A binder for the sporulation protein YabP, from Bacillota, faces a mixed chemical problem. The site combines strands that carry greasy side chains and exposed backbone groups with loops rich in acids. Covering such a surface strips water from its polar atoms, which then need other partners.

The target sequence is MSVSGRSNLMQSNSSKHTINLIERKTLCVTAVDEVVSFDDTTVTLSVSDRFLNISGSELSVTKLSLQEGEIVITGDIDAVVYFEQAKRKSVLGRLKK

The starting binder, an 88-residue helical miniprotein, is SERERRVLRYLQNALIILLEKRYGKGNDFEADREQYEAVAREAVEEAAAKYGLSEEEKRRFMEIARRVEPDGGKITMENVVRFFAALQ

In silico complex, binder last:
Amino acid sequence: MSVSGRSNLMQSNSSKHTINLIERKTLCVTAVDEVVSFDDTTVTLSVSDRFLNISGSELSVTKLSLQEGEIVITGDIDAVVYFEQAKRKSVLGRLKK
Amino acid sequence: SERERRVLRYLQNALIILLEKRYGKGNDFEADREQYEAVAREAVEEAAAKYGLSEEEKRRFMEIARRVEPDGGKITMENVVRFFAALQ
């Protein structure tokens, strides 16, 4: 075995979402469904039924695997905030026509 | 310039996202020169729309993106990240 399996405690299951922020410079996110939008100060991800907004300065994507649902973002990270996605499923129930 | 640095960062992010979507393979992507350049043209067009790039600027950024060198005949995520990191 040239590659150790000891990271199995840190290996994400297909349904597990994690974030790991290191030195406020590197953010690792798992269980990512999609990159919704991005620029150099903001990255927005889709994670299950939530948006995850990452804000800062000089943000760069340095690793992305949509097959594994993983992203690594580097830069100066100021905020990581979860939002509800647009309520597509309940929009009809809220429209009183 | 500061505007130019922001465009380069946007291009890196756009390239990685688009190449992963189209040519993702495991934890990376693999693209030949033609595949890479087609995606790079799309990324420059997106940057042009976002930052209001002139036709001359678009050609310049496309020339910059074209300088990413393959490793072993394929362009991978590490090639793109390393190249753009060197430009800062």
């Amino acid at each position: 075995m040239s590659v150790s399996g000891r990271s199995n405690l840190m290996q994400s299951n297909s349904s597990k979402h994690t974030i790991n922020l290191i030195e406020r410079k590197t953010l690792c996110v798992t269980a990512v469904d999609e990159v919704v939008s991005f620029d150099d100060t903001t990255v927005t991800l889709s994670v299950s039924d939530r948006f995850l907004n990452i804000s800062g300065s000089e943000l760069s994507v340095t690793k992305l695997s949509l097959q594994e649902g993983e992203i690594v973002i580097t830069g100066d990270i100021d905020a990581v905030v979860y939002f509800e996605q647009a309520k597509r499923k309940s929009v009809l129930g809220r429209l009183k026509k | 310039s500061e505007r130019e640095r922001r465009v380069l960062r946007y291009l890196q992010n756009a390239l990685i996202i688009l190449l992963e979507k189209r040519y993702g393979k495991g934890n990376d992507f693999e693209a030949d020169r033609e595949q890479y350049e087609a995606v790079a043209r799309e990324a420059v067009e997106e940057a042009a729309a976002k930052y209001g790039l002139s036709e001359e600027e678009k050609r310049r950024f496309m020339e910059i993106a074209r300088r990413v060198e393959p490793d072993g005949g394929k362009i991978t995520m590490e090639n793109v990240v390393r190249f753009f990191a060197a430009l800062q």

Every structure and outcome here is a computational prediction, and none comes from an assay. Each step makes replacements in the binder and is compared with the current lead, initially the starting design.

## Step 1: I17Q

Binder I17, in the first helix, rests against target V35, F38 and L64. What happens with I17Q? The replacement is predicted to destabilize the complex greatly, and no reliable binding arrangement emerges. A polar amide is probably costly to bury among three hydrophobic side chains.

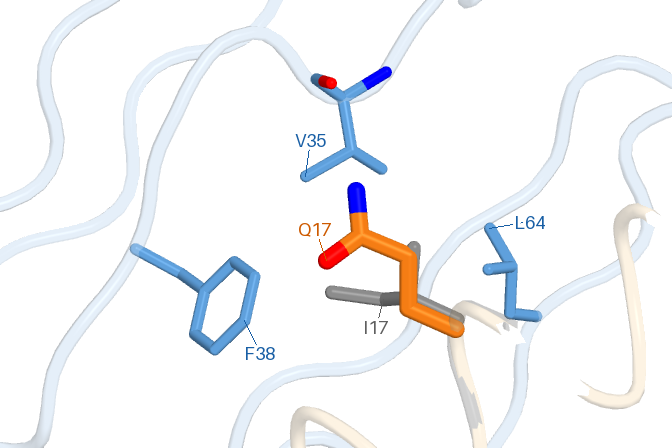
I17Q overlaid on the lead's pose near target V35, F38 and L64, with the old side chain gray, the new one orange and target residues blue. Each close-up shows one of several predicted models, with close polar atoms joined by dashes; a bond that most other predictions lack is treated as absent in the text.

## Step 2: K21D

One turn along, K21 only grazes target V35 and L66. Does K21D matter? The variant is a poorer predicted binder. Aspartate makes no lasting contact, perhaps because it is short and brings negative charge toward an acidic site.

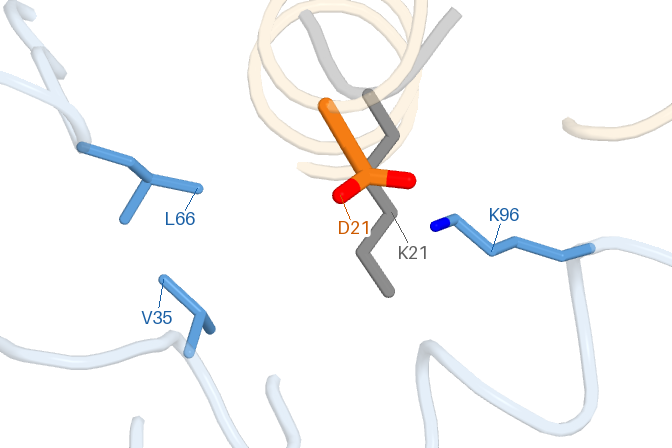
K21D with target V35, L66 and K96.

## Step 3: E20K

E20 lies along target L64, S65 and L66 and hydrogen bonds to the L66 backbone. How does the charge reversal E20K fare? It is predicted to bind far more weakly, with no dependable placement on the target. Lysine's long, positive side chain may suit this stretch of backbone badly.

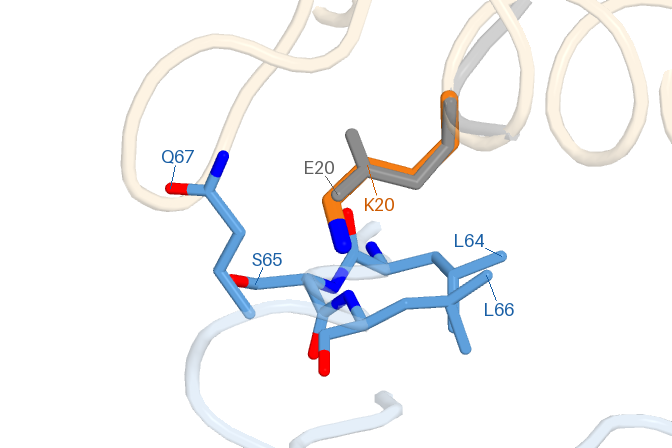
E20K overlaid on the lead's pose near target L64, S65, L66 and Q67.

## Step 4: I16Q

I16 covers target V61 and L64. What does I16Q do? The result is much inferior by the score. Glutamine still touches V61 and hydrogen bonds to its backbone, but leaves L64, and binder G26 and M77 each lose a contact. The new bond apparently cannot repay the lost hydrophobic cover.

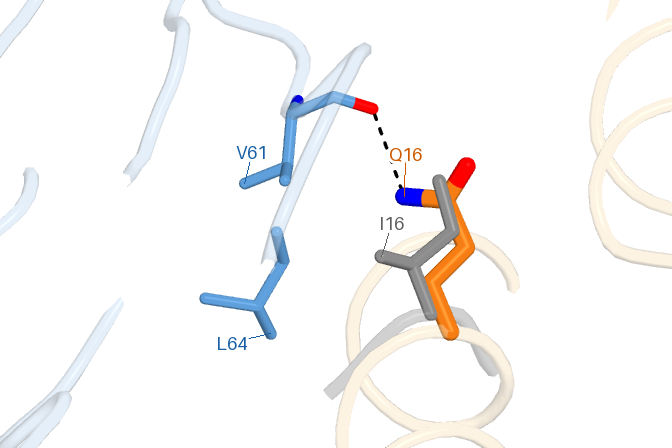
I16Q with target V61 and L64.

## Step 5: N13D

N13 sits against target F38, S60 and V61, bonding to the backbones of L59 and V61. Will N13D register? Predicted binding is essentially unchanged, and the lead stays. Aspartate keeps the packing and the V61 bond but drops the L59 bond, while binder R9 gains a salt bridge to target D40. The similar shape may be what preserves the fit.

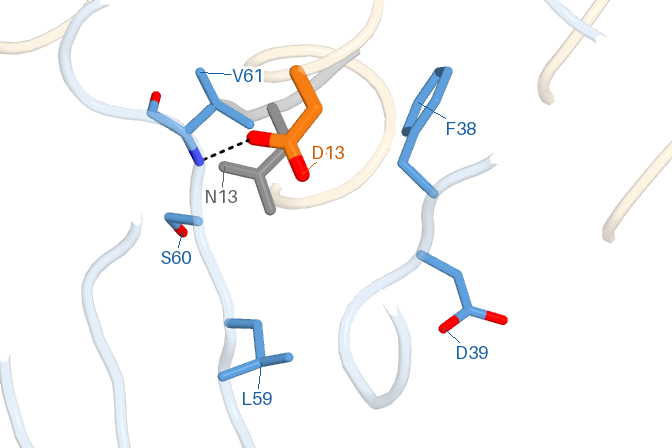
N13D with target F38, D39, L59, S60 and V61.

## Step 6: Q12R/E20D

Q12 hydrogen bonds to the target V61 backbone, while E20 spans L64 to L66. What follows from Q12R/E20D? The pair is predicted to destabilize the complex severely. Both backbone bonds survive, though the shorter aspartate stops packing against L66 and binder Y10 leaves target D39. These modest shifts hardly explain the loss, and neither replacement can be singled out.

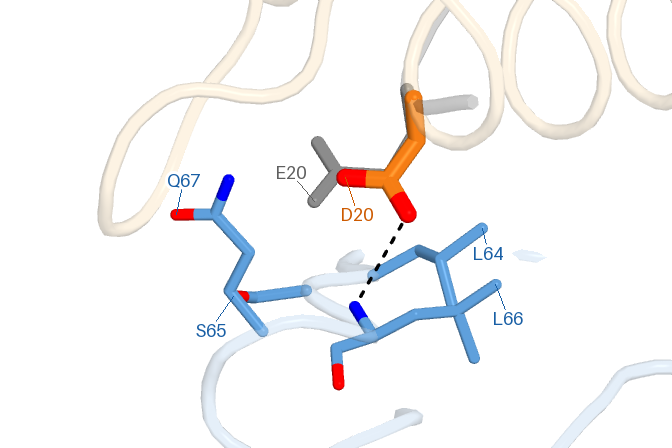
E20D with target L64, S65, L66 and Q67.

## Step 7: A14L

The methyl group of A14 meets target F38. What about a larger hydrophobic group, A14L? This design is predicted to bind more weakly. Leucine touches F38 without adding any steady partner, so its bulk may simply crowd the ring.

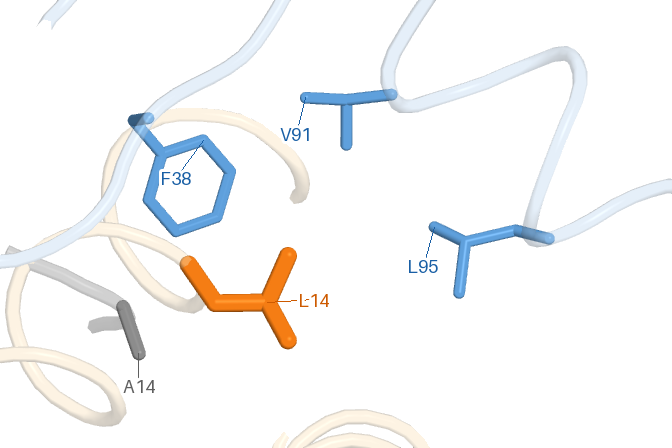
A14L with target F38, V91 and L95.

## Step 8: D28G

D28, in the loop after the first helix, has no persistent contact with the target. Can D28G make a difference? It gives a better predicted binder and becomes the current lead. Glycine makes no steady contact either, so contacts here offer no explanation. It may ease the loop's turn, or help by removing a negative charge.

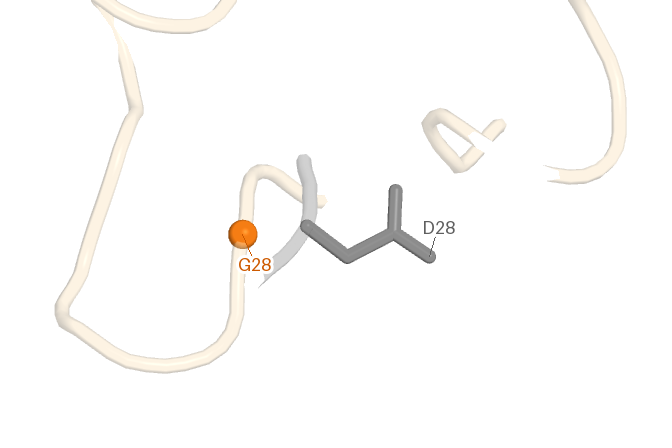
D28G, with no target residue close enough to draw.

## Step 9: R6E/I17L

R6 forms a salt bridge with target D40, and I17 occupies the V35, F38 and L64 patch. How does R6E/I17L compare? It is a far poorer predicted binder. Leucine keeps all three partners, but glutamate puts like charge beside D40, and binder K21 loses a bond that it makes to the target V35 backbone in the lead. Repulsion is plausible, although leucine's different shape may also contribute.

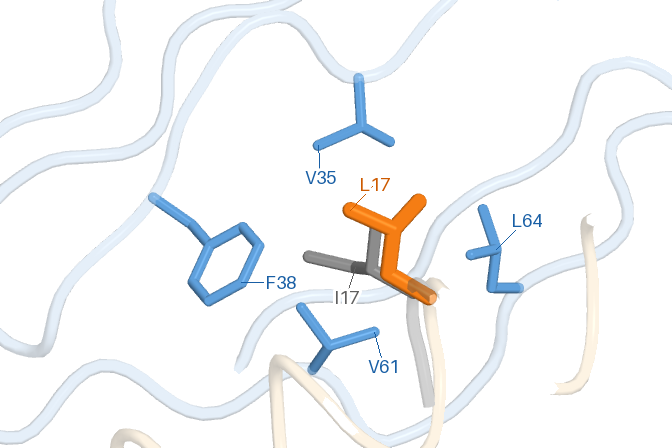
I17L with target V35, F38, V61 and L64.

## Step 10: Y10W/G26Y

Y10 leans on target F38 and D39, and the backbone of loop residue G26 bonds to target S65. What do the larger rings of Y10W/G26Y bring? The variant is inferior by the score. Tryptophan retains both partners, while Y26 trades the S65 bond for contact with target E68. The loop may need glycine's flexibility, but the two effects cannot be separated.

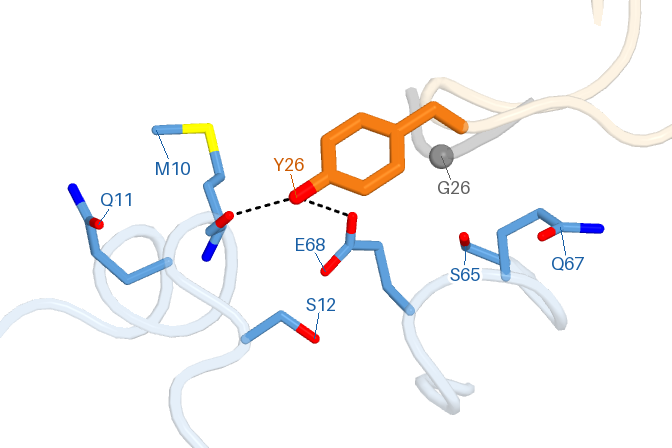
G26Y with target M10, Q11, S12, S65, Q67 and E68.

## Step 11: Q12V/E20Y

Q12 and E20 bond to the target backbone at V61 and L66, respectively. Where does Q12V/E20Y lead? To much weaker predicted binding, without a trustworthy arrangement of the complex. Valine's side chain cannot hydrogen bond and tyrosine may be too bulky, so either could be responsible.

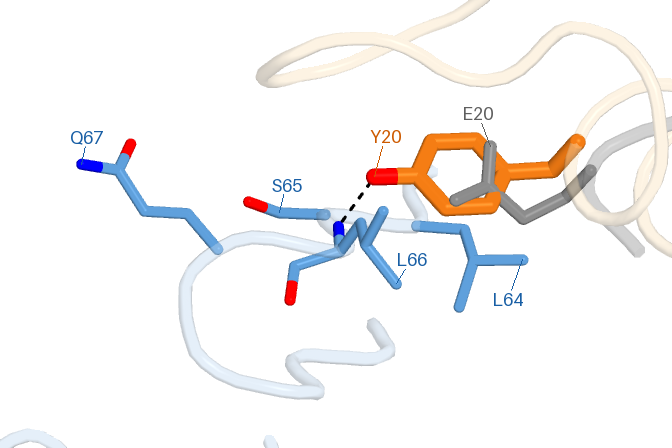
E20Y with target L64, S65, L66 and Q67.

## Step 12: Y10K

Y10 touches both the ring of target F38 and the acidic D39. What does a positive charge, Y10K, do here? It is predicted to destabilize the complex sharply. Lysine only brushes F38 and forms no salt bridge with D39, while binder R6, A14 and I17 each lose a packing contact. The broad ring probably helps seat the whole helix.

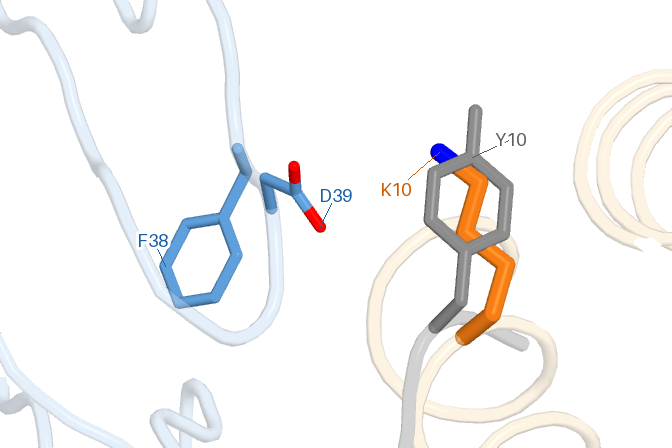
Y10K with target F38 and D39.

## Step 13: Y10L/I16E

With Y10 on target F38 and D39, and I16 on V61 and L64, how does Y10L/I16E perform? It is far inferior by the score. Leucine keeps tyrosine's partners, but glutamate scarcely reaches V61 or L64, and binder Q12 and K21 lose backbone bonds. Charge on a greasy patch is a likely cause, consistent with I16Q, though leucine may share the blame.

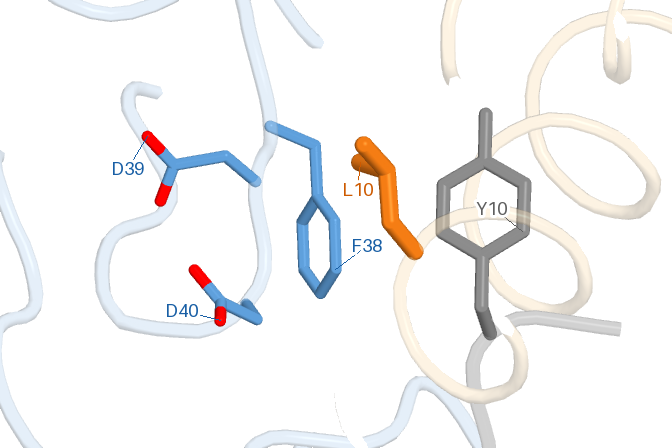
Y10L with target F38, D39 and D40.

## Step 14: E20A/M77Q

E20 lies along target L64 to L66, bonding to the L66 backbone, and M77 in the fourth helix touches K63 and L64. What comes of E20A/M77Q? The pair is predicted to stabilize the complex and joins D28G in the current lead. Alanine touches only L64, which binder I16 now leaves. Glutamine keeps methionine's partners and adds a hydrogen bond to the L64 backbone. That bond may help, as may shedding an acid without adding bulk, but neither replacement is tested alone.

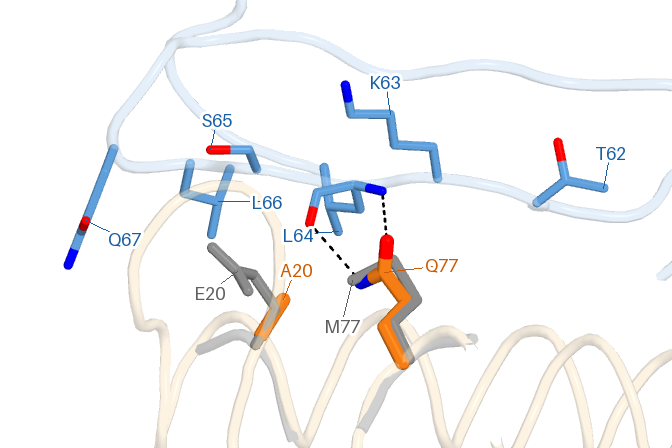
E20A/M77Q with target T62, K63, L64, S65, L66 and Q67.

## Step 15: K50R

K50, in the second helix, forms a salt bridge with target D39. Does K50R change anything? The two designs are about level by the score, so lysine stays. Arginine makes the same contacts, suggesting that either long cation serves.

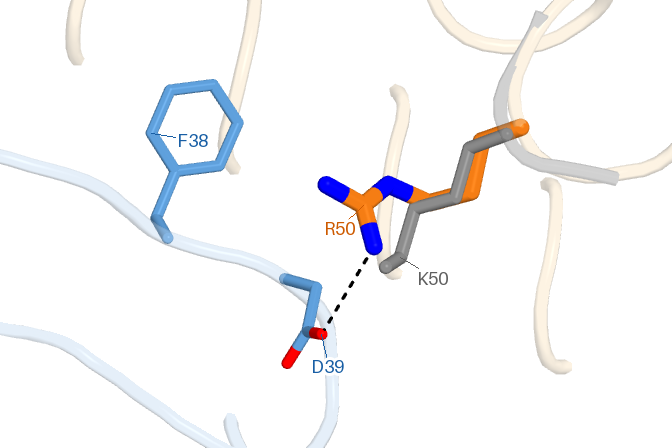
K50R with target F38 and D39.

## Step 16: R9H

In the current lead, R9 rests against target E58. What is the effect of R9H? The variant is predicted to bind more tightly and takes over as the lead. Histidine touches both D40 and E58 and hydrogen bonds to target S60. Its compact polar ring seems to fit between these residues better than a long, flexible arginine.

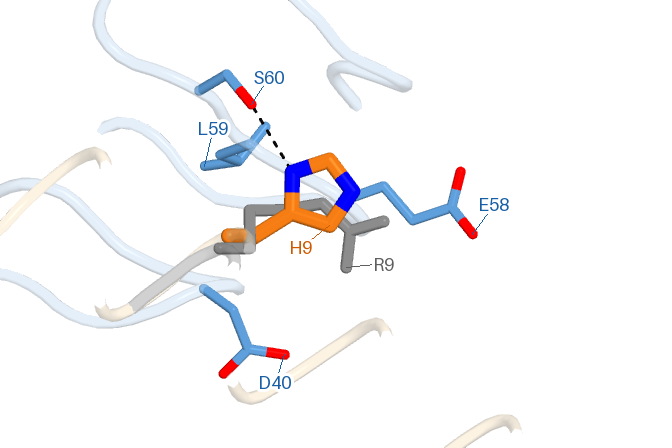
R9H with target D40, E58, L59 and S60.

## Step 17: A14T

A14 still faces target F38. How is the modest enlargement A14T received? It makes a much poorer predicted binder. Threonine holds no steady contact, and binder Q12 and N13 lose bonds to the target backbone. Together with A14L, this suggests a tight space, where a polar, branched side chain that also favors helices less is especially awkward.

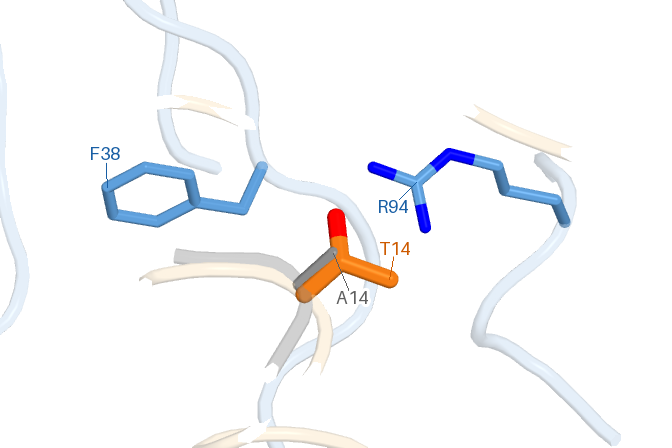
A14T with target F38 and R94.

## Step 18: H9R/I17T

H9 touches target D40 and E58 and bonds to S60, while I17 meets V35, F38 and L64. What results from H9R/I17T? Predicted binding is weaker. Arginine bridges to D40 but loses the S60 bond, and threonine no longer reaches L64. Undoing R9H could explain a loss by itself, so threonine's share is uncertain.

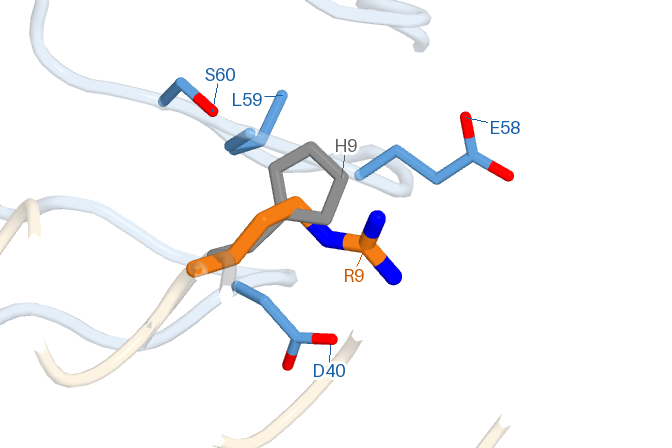
H9R with target D40, E58, L59 and S60.

## What the site asks for

The best design is the lead from step 16, which carries R9H/E20A/D28G/M77Q and is a far better predicted binder than the start.

Its sequence is SERERRVLHYLQNALIILLAKRYGKGNGFEADREQYEAVAREAVEEAAAKYGLSEEEKRRFMEIARRVEPDGGKITQENVVRFFAALQ

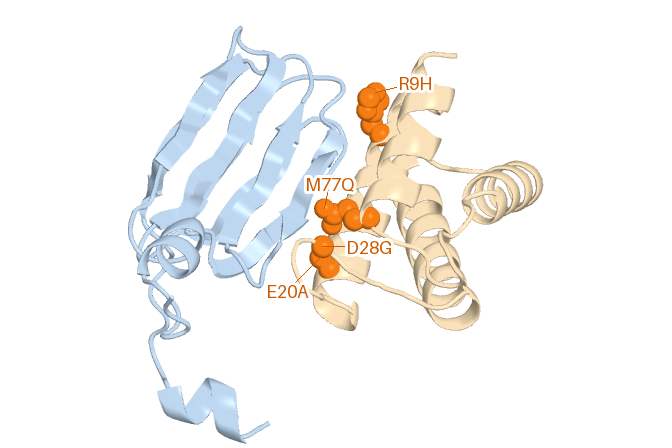
The final complex, with the target pale blue, the binder pale orange and side chains that differ from the start as orange spheres.

The predictions favor a first helix that covers target V35, F38, V61 and L64 with closely fitting side chains: an aromatic ring at binder position 10, a small alanine at 14, and isoleucines at 16 and 17. Around this core they favor polar groups that meet the target backbone, as Q12, N13, K21, the backbone of G26 and Q77 do. Alanine at 20 is favored in company with Q77, and glycine at 28 despite its lack of contacts.

At the acidic loops, the modelled interface pairs binder R5 with target E58, R6 with D40, and K50 or an arginine there with D39, while position 9 does better with histidine reaching S60. The predictions argue against polar or charged replacements over the hydrophobic patch, extra bulk at 14, lysine at 20, and an acid at 21 or, probably, at 6.